# Editing an antibody Fv against a PepSY domain-containing protein

Target, a PepSY domain-containing protein from Alphaproteobacteria: MSTAVFGLFSSFGGLVANAQTSDVEDVKNLLAAQVRDQGHTCDEPQSATKEENLSKPDEEVWDLECEDATYRVKLVPDMAAEIEKIE

Starting antibody Fv: VH: EVQLVESGGGLVKPGGSLRLSCAASGFTLALHLIHWVRQAPGKGLEWVSSITGISSYIFYADSVKGRFTISRDNSGNSLFLQMNSLRVEDTAVYYCARIAPGLPNDDSGSGFKNWGQGTLVTVSS VL: QSVLTQTPSASGTPGQRVTISCSGSRSNIGSDDVYWFQQFPGAAPQLLIYRNNNRPSGVPARFSGSKSDTSASLAISGLRSEDEAHYYCAAWVSSSRSLVFGGGTKVTVL

Predicted structure:
């Protein structure tokens, strides 16, 4: 669950996001949270890309690019996500 | 602590509709394969529907295809089951469930709940 | 429809060992991991064993799971009166993208 930042800033460029309206930003933040929860750093998540060739409907594979590294995250049906650091 | 809470059950007539909700806390629904499972009075467990993680691929048991719709609201960390064209045989306690731990070495101890307490749906004339 | 076959009941006296079988096929148990759930009367199922033989924290060591070929087993060593419940095996079948359950086994403590 990506909590969209409900900004306390009212500037024109301030981000008031509804997580339901931006699946791409939601995916990046969701993957970063899981990667961090499993003990990896993931400095500043930058992008998330689904690896269609490696994915199945019940085993999605995503590459999360962070400033420190790229993490390959496999969402498996019967266990917590499998995470591999790919440098 | 991990928790799932179902709601929205009730009494409806055959052909009617009902919408069930499942609110999750302590983990992010969108990262897991989540199921609706039902249990008719005195009977075993029966799979109804599942939704996968981020891409939200959806699967249904043959008995409910075309009548039930599973969906997820990521911002509210909630799962839904829209049930249309209800039949008497849909009468059951409905559970939302995750069948696996949320982290490789985290089983959440004795307080861990991977099934909700259920919500009763009764379809009767 | 129950794809996995369990005997409907099993019984034992306190202190005895009870074994519950769960029979499937190459396309389910032969290819996918097995889960076991414990259900007391009037309560929701609770996870007992995951991925064939792993116990979540809080599940007593007297519960153990195993899998061989297309069958799985749940063993309860040192049976206690509080183990009287229904036990269900299950698997997420990747090939058919469905969750399958056994029919359940009622364990009675005599």
């Amino acid at each position: 669950m990506s909590t969209a930042v409900f900004g306390l800033f009212s500037s024109f460029g301030g981000l008031v996001a509804n997580a339901q309206t931006s699946d791409v930003e939601d995916v990046k933040n969701l993957l970063a949270a899981q990667v961090r929860d499993q003990g990896h750093t993931c400095d500043e998540p930058q992008s998330a890309t689904k690896e269609e060739n490696l994915s199945k409907p019940d085993e999605e594979v995503w590459d999360l690019e962070c400033e420190d590294a790229t993490y390959r995250v496999k969402l498996v049906p019967d266990m917590a996500a499998e995470i591999e650091k790919i440098e | 602590e991990v928790q799932l809470v179902e709601s929205g059950g009730g009494l409806v007539k055959p052909g009617g509709s009902l919408r069930l909700s499942c609110a999750a806390s302590g983990f992010t629904l969108a990262l897991h394969l989540i199921h609706w499972v039902r249990q008719a009075p005195g009977k075993g467990l029966e799979w109804v529907s599942s939704i996968t993680g981020i891409s939200s691929y959806i699967f249904y048991a043959d008995s409910v295809k075309g009548r039930f719709t599973i969906s997820r609201d990521n911002s509210g960390n909630s799962l839904f089951l829209q049930m249309n064209s209800l039949r008497v045989e849909d009468t059951a306690v409905y559970y939302c469930a995750r069948i696996a731990p949320g982290l490789p070495n985290d089983d959440s101890g004795s307080g861990f709940k991977n099934w909700g307490q259920g919500t009763l749906v009764t379809v009767s004339s | 429809q129950s794809v996995l076959t369990q005997t409907p009941s099993a019984s034992g006296t306190p202190g005895q060992r009870v074994t519950i079988s769960c029979s499937g096929s190459r396309s389910n148990i032969g290819s996918d991991d097995v889960y076991w759930f414990q259900q007391f009367p009037g309560a929701a199922p609770q996870l007992l064993i995951y991925r064939n033989n792993n116990r979540p924290s809080g599940v007593p060591a007297r519960f153990s799971g195993s899998k061989s070929d297309t069958s799985a087993s749940l063993a309860i060593s040192g049976l206690r009166s509080e183990d009287e419940a229904h036990y269900y095996c299950a698997a997420w079948v990747s090939s058919s993208r469905s969750l399958v359950f056994g029919g359940g086994t009622k364990v009675t403590v005599l």

The target site combines a helical face (including Val27, Leu30, Leu31 and Gln34), strand residues (Lys50, Glu60, Trp62 and Leu75 to Pro77), and loops around Asp58 and Asp78. Binder residues are labelled heavy or light, and numbering runs sequentially along each chain. All structures and binding effects here are model predictions, so experiments might show something different.

Each step makes one edit to the reference, the best design so far, beginning with the starting Fv.

## Heavy Ser55 to Leu

Does changing heavy Ser55 to Leu cost any binding?

Result: Yes, a large loss is predicted. In the reference, this CDR-H2 serine hydrogen-bonds to target Lys50 and Glu60. Leucine has no hydroxyl to offer them, a plausible cause, though the variant cannot be placed reliably on the target.

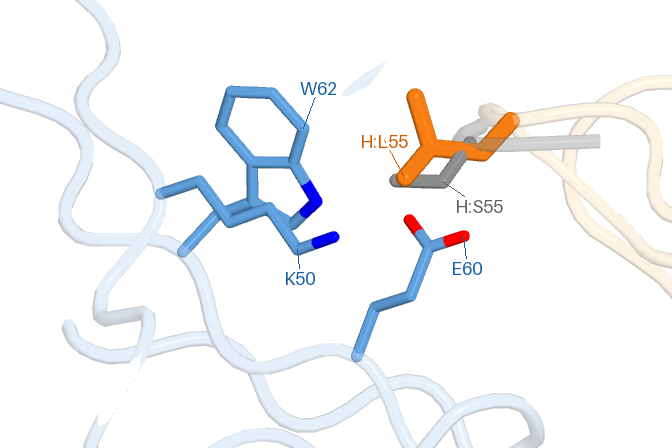
Heavy Ser55 to Leu, with the old side chain gray, the new one orange, and target Lys50, Glu60 and Trp62 blue. Only one of the repeated predictions is pictured each time, with dashes for its possible hydrogen bonds; the discussion ignores those that don't recur across predictions.

## Heavy Tyr57 to Arg

What does heavy Tyr57 to Arg do to target engagement?

Result: Much weaker engagement is expected. The CDR-H2 tyrosine hydrogen-bonds to target Lys50 and rests against Pro57. Arginine might be repelled by that lysine, but the modelled complex is too uncertain to confirm this.

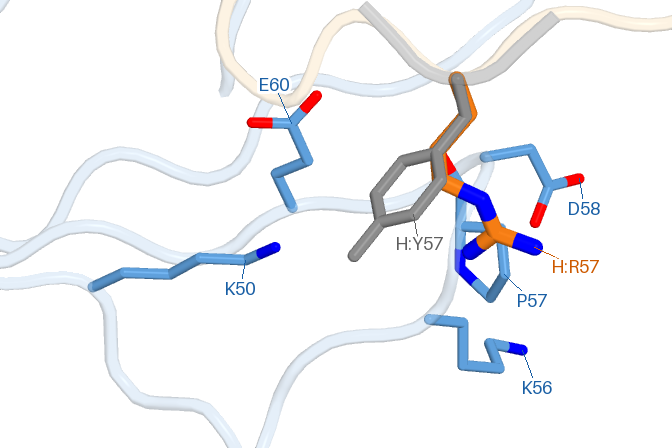
Heavy Tyr57 to Arg, overlaid on the reference pose near target Lys50, Pro57 and Glu60.

## Heavy Ser55 to Val

Would heavy Ser55 to Val make the binder hold on more firmly?

Result: No, the predicted hold is far looser. Valine is smaller than leucine but equally unable to form side-chain hydrogen bonds with target Lys50 and Glu60. Again there is no dependable structure to inspect, and the starting design remains the reference.

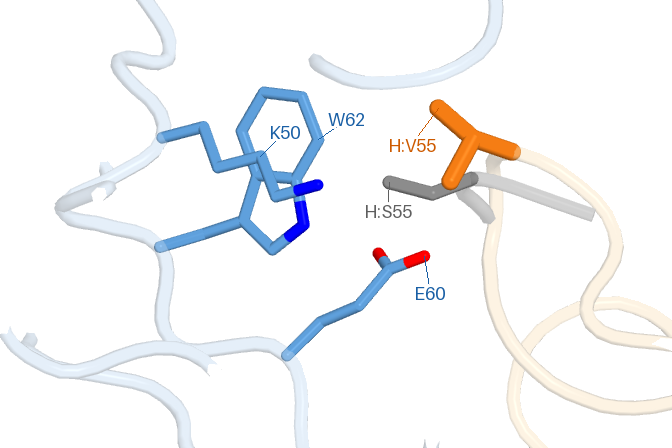
Heavy Ser55 to Val beside target Lys50, Glu60 and Trp62.

## Heavy Thr52 to Phe

Is any binding given up by changing heavy Thr52 to Phe?

Result: No, predicted binding improves. Threonine at this CDR-H2 position hydrogen-bonds to target Glu60, whereas phenylalanine lies against Pro57, Asp58, Glu59, Leu75 and Val76. Packing against target Glu60 also passes from heavy Ser55 to heavy Tyr57. The ring's broad contact seems to outweigh the lost bond, and this variant becomes the reference.

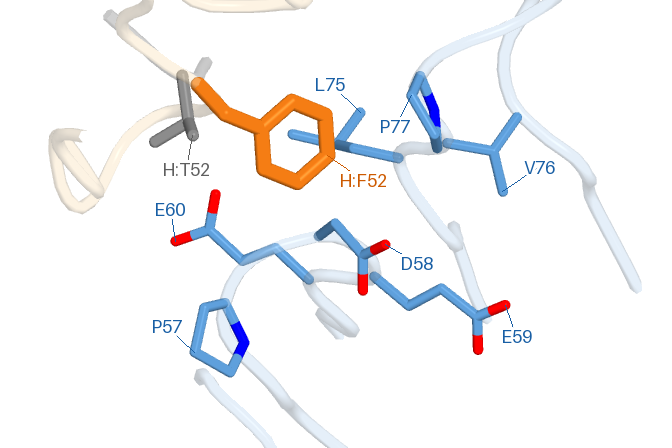
Heavy Thr52 to Phe among target Pro57 to Glu60 and Leu75 to Pro77.

## Heavy Tyr57 to Val

How does engagement respond to heavy Tyr57 to Val?

Result: Little change is predicted. Valine keeps the contact with target Pro57 but gives up the Lys50 hydrogen bond and the packing against Glu60, which heavy Phe52 now touches. Heavy Leu103 also leaves target Asp37. The tyrosine's hydrogen bond appears dispensable here, but without a gain the reference keeps heavy Tyr57.

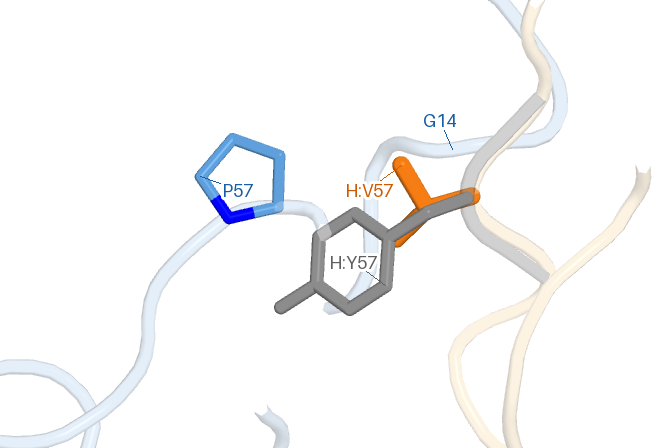
Heavy Tyr57 to Val near target Gly14 and Pro57, with the reference overlaid on the new pose.

## Heavy Ala100 to Gly

Would heavy Ala100 to Gly give a firmer hold?

Result: Yes, the computed hold is firmer. The CDR-H3 alanine presses on target Asp78, while glycine only grazes it. That aspartate now gains a hydrogen bond from heavy His35 and contact with heavy Ile99, and is no longer close to the like charge of light Asp33. Removing the methyl group may let it settle more comfortably. This becomes the reference, carrying heavy Phe52 and Gly100.

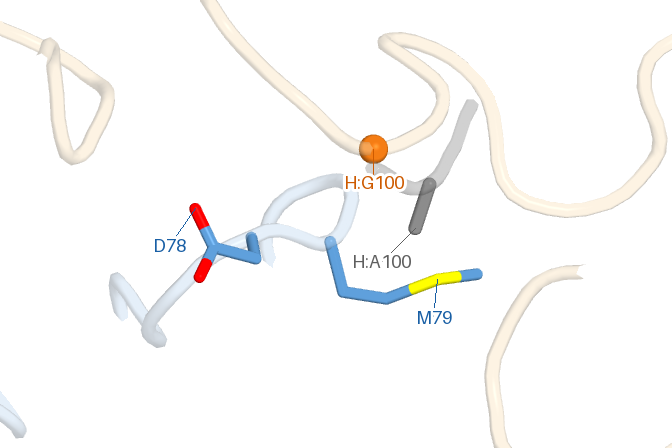
Heavy Ala100 to Gly beside target Asp78 and Met79.

## Light Trp92 to His

Does light Trp92 to His carry a cost in binding?

Result: Yes, predicted binding falls sharply. The CDR-L3 tryptophan hydrogen-bonds to target Asp58 and covers both Asp58 and Pro77. Histidine bonds to target Asp78 instead, the binder shifts, and heavy Phe59 loses target Pro57. The smaller ring probably cannot span the same surface, and the edit is dropped.

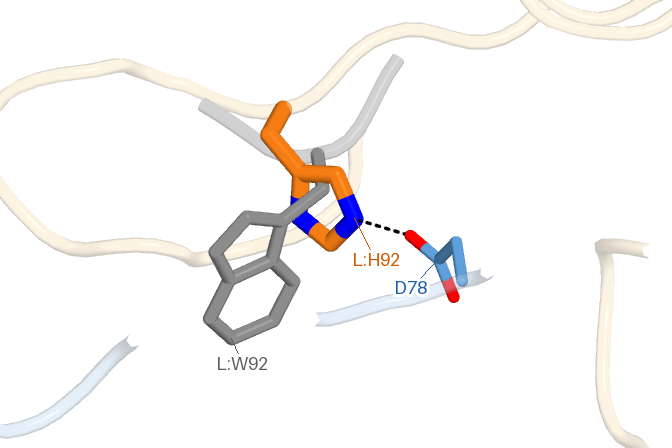
Light Trp92 to His near target Asp78, with the reference overlaid on the new pose.

## Heavy Ser55 to Tyr

What follows for target engagement from heavy Ser55 to Tyr?

Result: Engagement is predicted to be far weaker. The backbone hydrogen bond to target Glu60 survives, but serine's side-chain bonds to Lys50 and Glu60 give way to simple packing against Lys50. Tyrosine has a hydroxyl too, but presumably carries it too far from the backbone to serve. Serine stays.

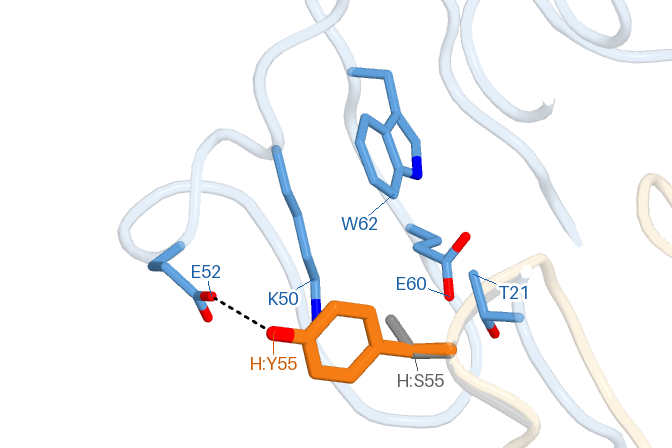
Heavy Ser55 to Tyr with target Lys50, Glu52, Glu60 and Trp62.

## Heavy Gly100 to Tyr

Would the binder grip more tightly with heavy Gly100 changed to Tyr?

Result: No, its modelled grip is much weaker. Tyrosine reaches target Pro77, Asp78 and Met79, but the binder moves. Target Asp78 loses heavy His35 and Ile99 and again lies near light Asp33. Together with the alanine comparison, this suggests that free space here is worth more than added contact. The reference keeps glycine.

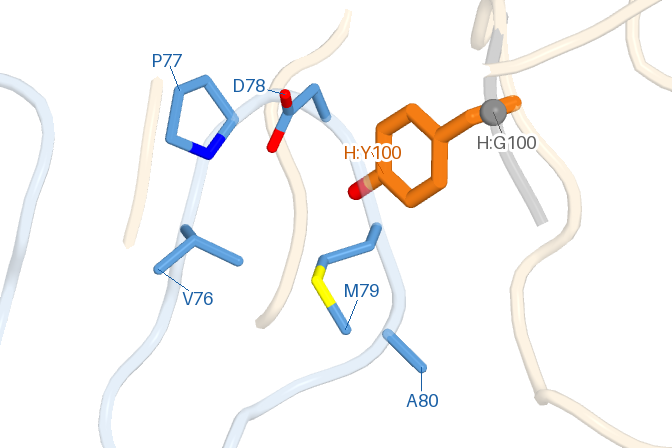
Heavy Gly100 to Tyr against target Val76 to Ala80.

## Heavy Gly53 to Ser

Is there a binding penalty for heavy Gly53 to Ser?

Result: Yes, predicted binding drops. This CDR-H2 glycine hardly meets target Glu60 and Leu75. Serine contacts both and hydrogen-bonds to Glu60, while heavy Phe52 loses its contact with that glutamate. Crowding or backbone strain may offset the new bond, though the contacts do not settle the cause. The reference is unchanged.

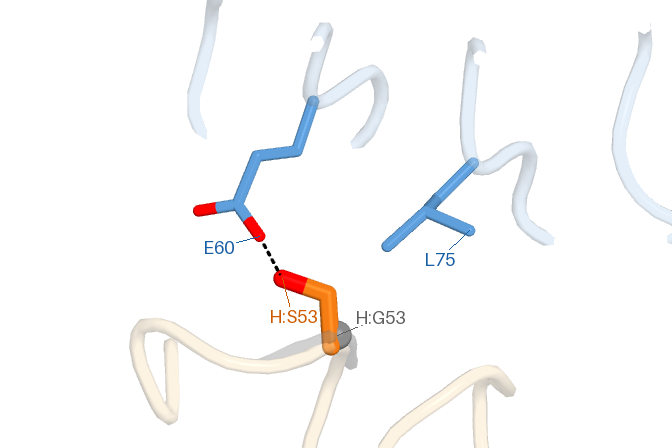
Heavy Gly53 to Ser beside target Glu60 and Leu75.

## Heavy Ile54 to Ser

What is the consequence of heavy Ile54 to Ser for engagement?

Result: A steep decline is predicted. The CDR-H2 isoleucine sits in a hydrophobic patch formed by target Val27, Leu31, Trp62 and Leu75. Serine adds a hydrogen bond to Glu60 but loses both leucines. The binder repositions, with heavy Thr28 moving from target Leu30 to Ala33 and Asp37. Nonpolar bulk likely anchors this region, and isoleucine is retained.

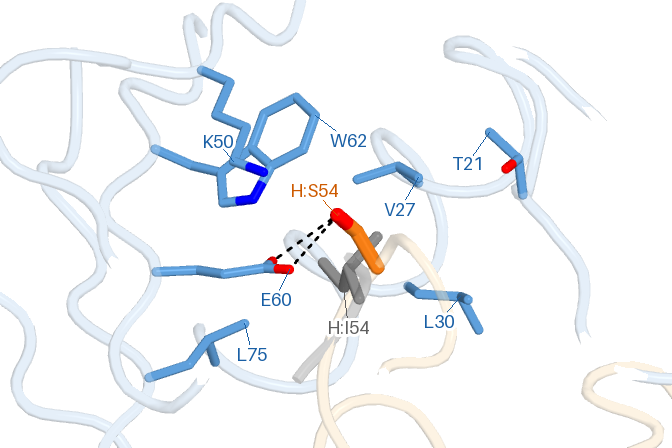
Heavy Ile54 to Ser among target Val27, Glu60, Trp62 and Leu75.

## Light Arg51 to Gly

Would light Arg51 to Gly strengthen the hold on the target?

Result: No, the expected hold is about as firm as before. The CDR-L2 arginine leans on target Met79, while glycine makes no lasting contact. That packing apparently contributes little, and the reference stays as it is.

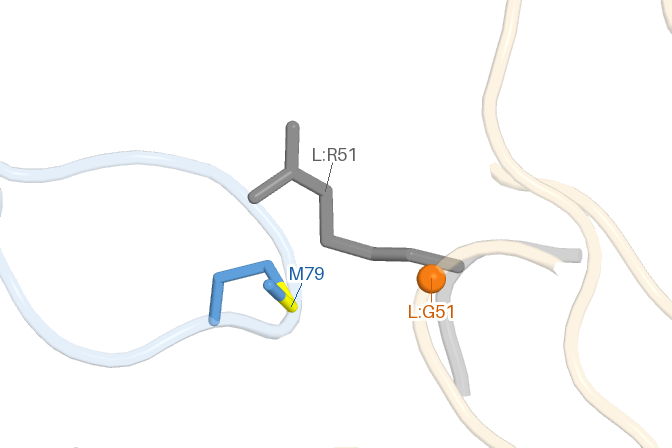
Light Arg51 to Gly near target Met79.

## Heavy Ser55 to Arg

Does heavy Ser55 to Arg sacrifice any binding?

Result: Yes, the computed loss is large. Arginine forms a salt bridge with target Glu52 and keeps the backbone bond to Glu60. However, it loses serine's side-chain hydrogen bonds and brings positive charge close to target Lys50. As with leucine, valine and tyrosine, the likely problem is the loss of a short, well-placed hydroxyl. The edit is not kept.

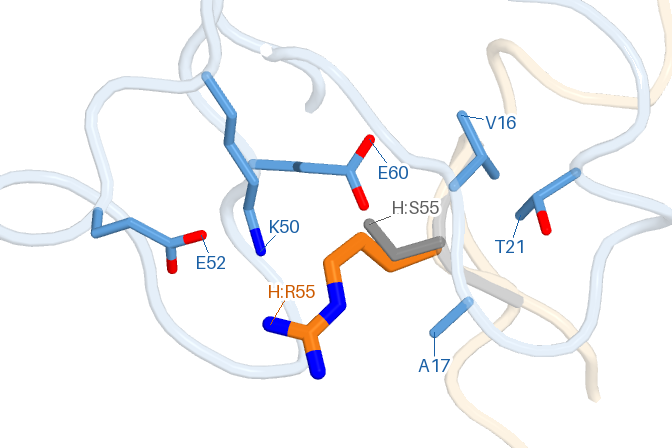
Heavy Ser55 to Arg with target Lys50, Glu52 and Glu60.

## Heavy Phe52 to Lys

How does heavy Phe52 to Lys affect engagement?

Result: Modelled engagement is far weaker. Lysine touches target Asp58 and Leu75 and hydrogen-bonds to the backbone of Leu75 and Val76, but gives up the ring's contacts with Pro57, Glu59 and Glu60. The binder shifts, breaking the bond between heavy His35 and target Asp78. A flexible, charged chain seems a poor substitute for a flat ring, so phenylalanine remains.

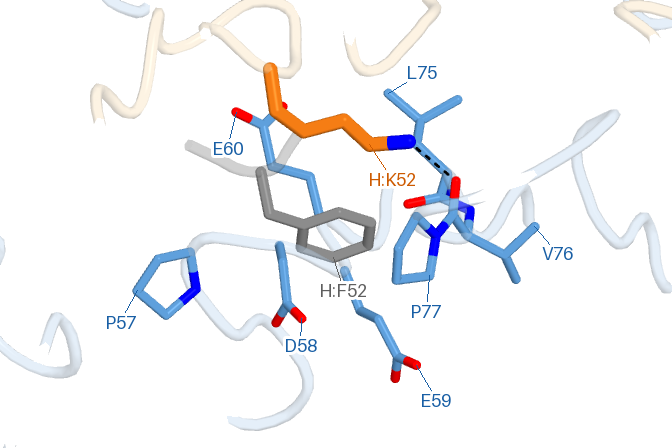
Heavy Phe52 to Lys among target Pro57 to Glu60 and Leu75 to Pro77.

## Heavy Thr28 to Asn

Would the binder hold more firmly with heavy Thr28 changed to Asn?

Result: Yes, a firmer hold is predicted. Both side chains at this CDR-H1 position rest against target Leu30, so the contacts do not explain the gain. The variant becomes the reference.

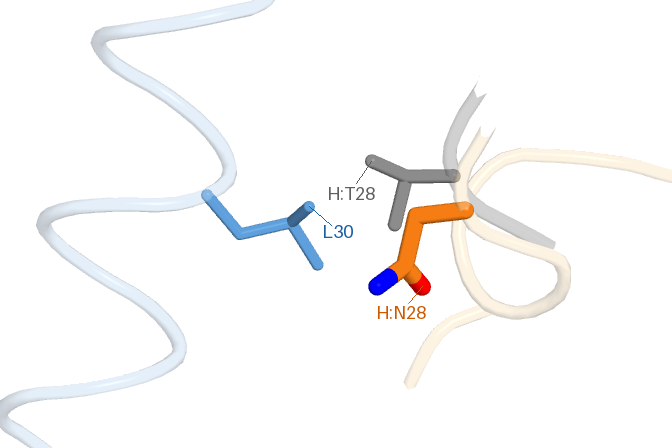
Heavy Thr28 to Asn beside target Leu30.

## What this target wants from a binder

The best design overall combines heavy Thr28 to Asn, Thr52 to Phe and Ala100 to Gly. It is predicted to bind far better than the start, with a confidently modelled interface.

Final design: VH: EVQLVESGGGLVKPGGSLRLSCAASGFNLALHLIHWVRQAPGKGLEWVSSIFGISSYIFYADSVKGRFTISRDNSGNSLFLQMNSLRVEDTAVYYCARIGPGLPNDDSGSGFKNWGQGTLVTVSS VL: QSVLTQTPSASGTPGQRVTISCSGSRSNIGSDDVYWFQQFPGAAPQLLIYRNNNRPSGVPARFSGSKSDTSASLAISGLRSEDEAHYYCAAWVSSSRSLVFGGGTKVTVL

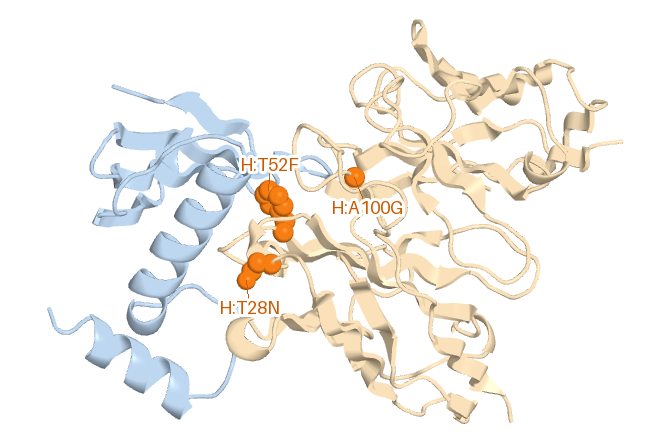
The final complex, with the target pale blue, the binder pale orange, and side chains that differ from the start as orange spheres.

The predictions favor a CDR-H2 with an aromatic ring at heavy 52, against target Pro57 to Glu60, and hydrophobic bulk at heavy 54, in the patch around target Trp62. Heavy 55 does best as serine, bonding to target Lys50 and Glu60. On the light chain, Trp92 is favored for spanning target Asp58 and Pro77.

They also favor glycine at heavy 53 and 100, the latter apparently letting target Asp78 reach heavy His35, and asparagine over threonine at heavy 28. Light 51 tolerates glycine, and heavy 57 tolerates valine.

The predicted liabilities are arginine near target Lys50, lysine at heavy 52, bulk at heavy 55 or 100, and smaller polar residues at heavy 54 or light 92. In these models, a new hydrogen bond or salt bridge does not make up for disturbing those positions.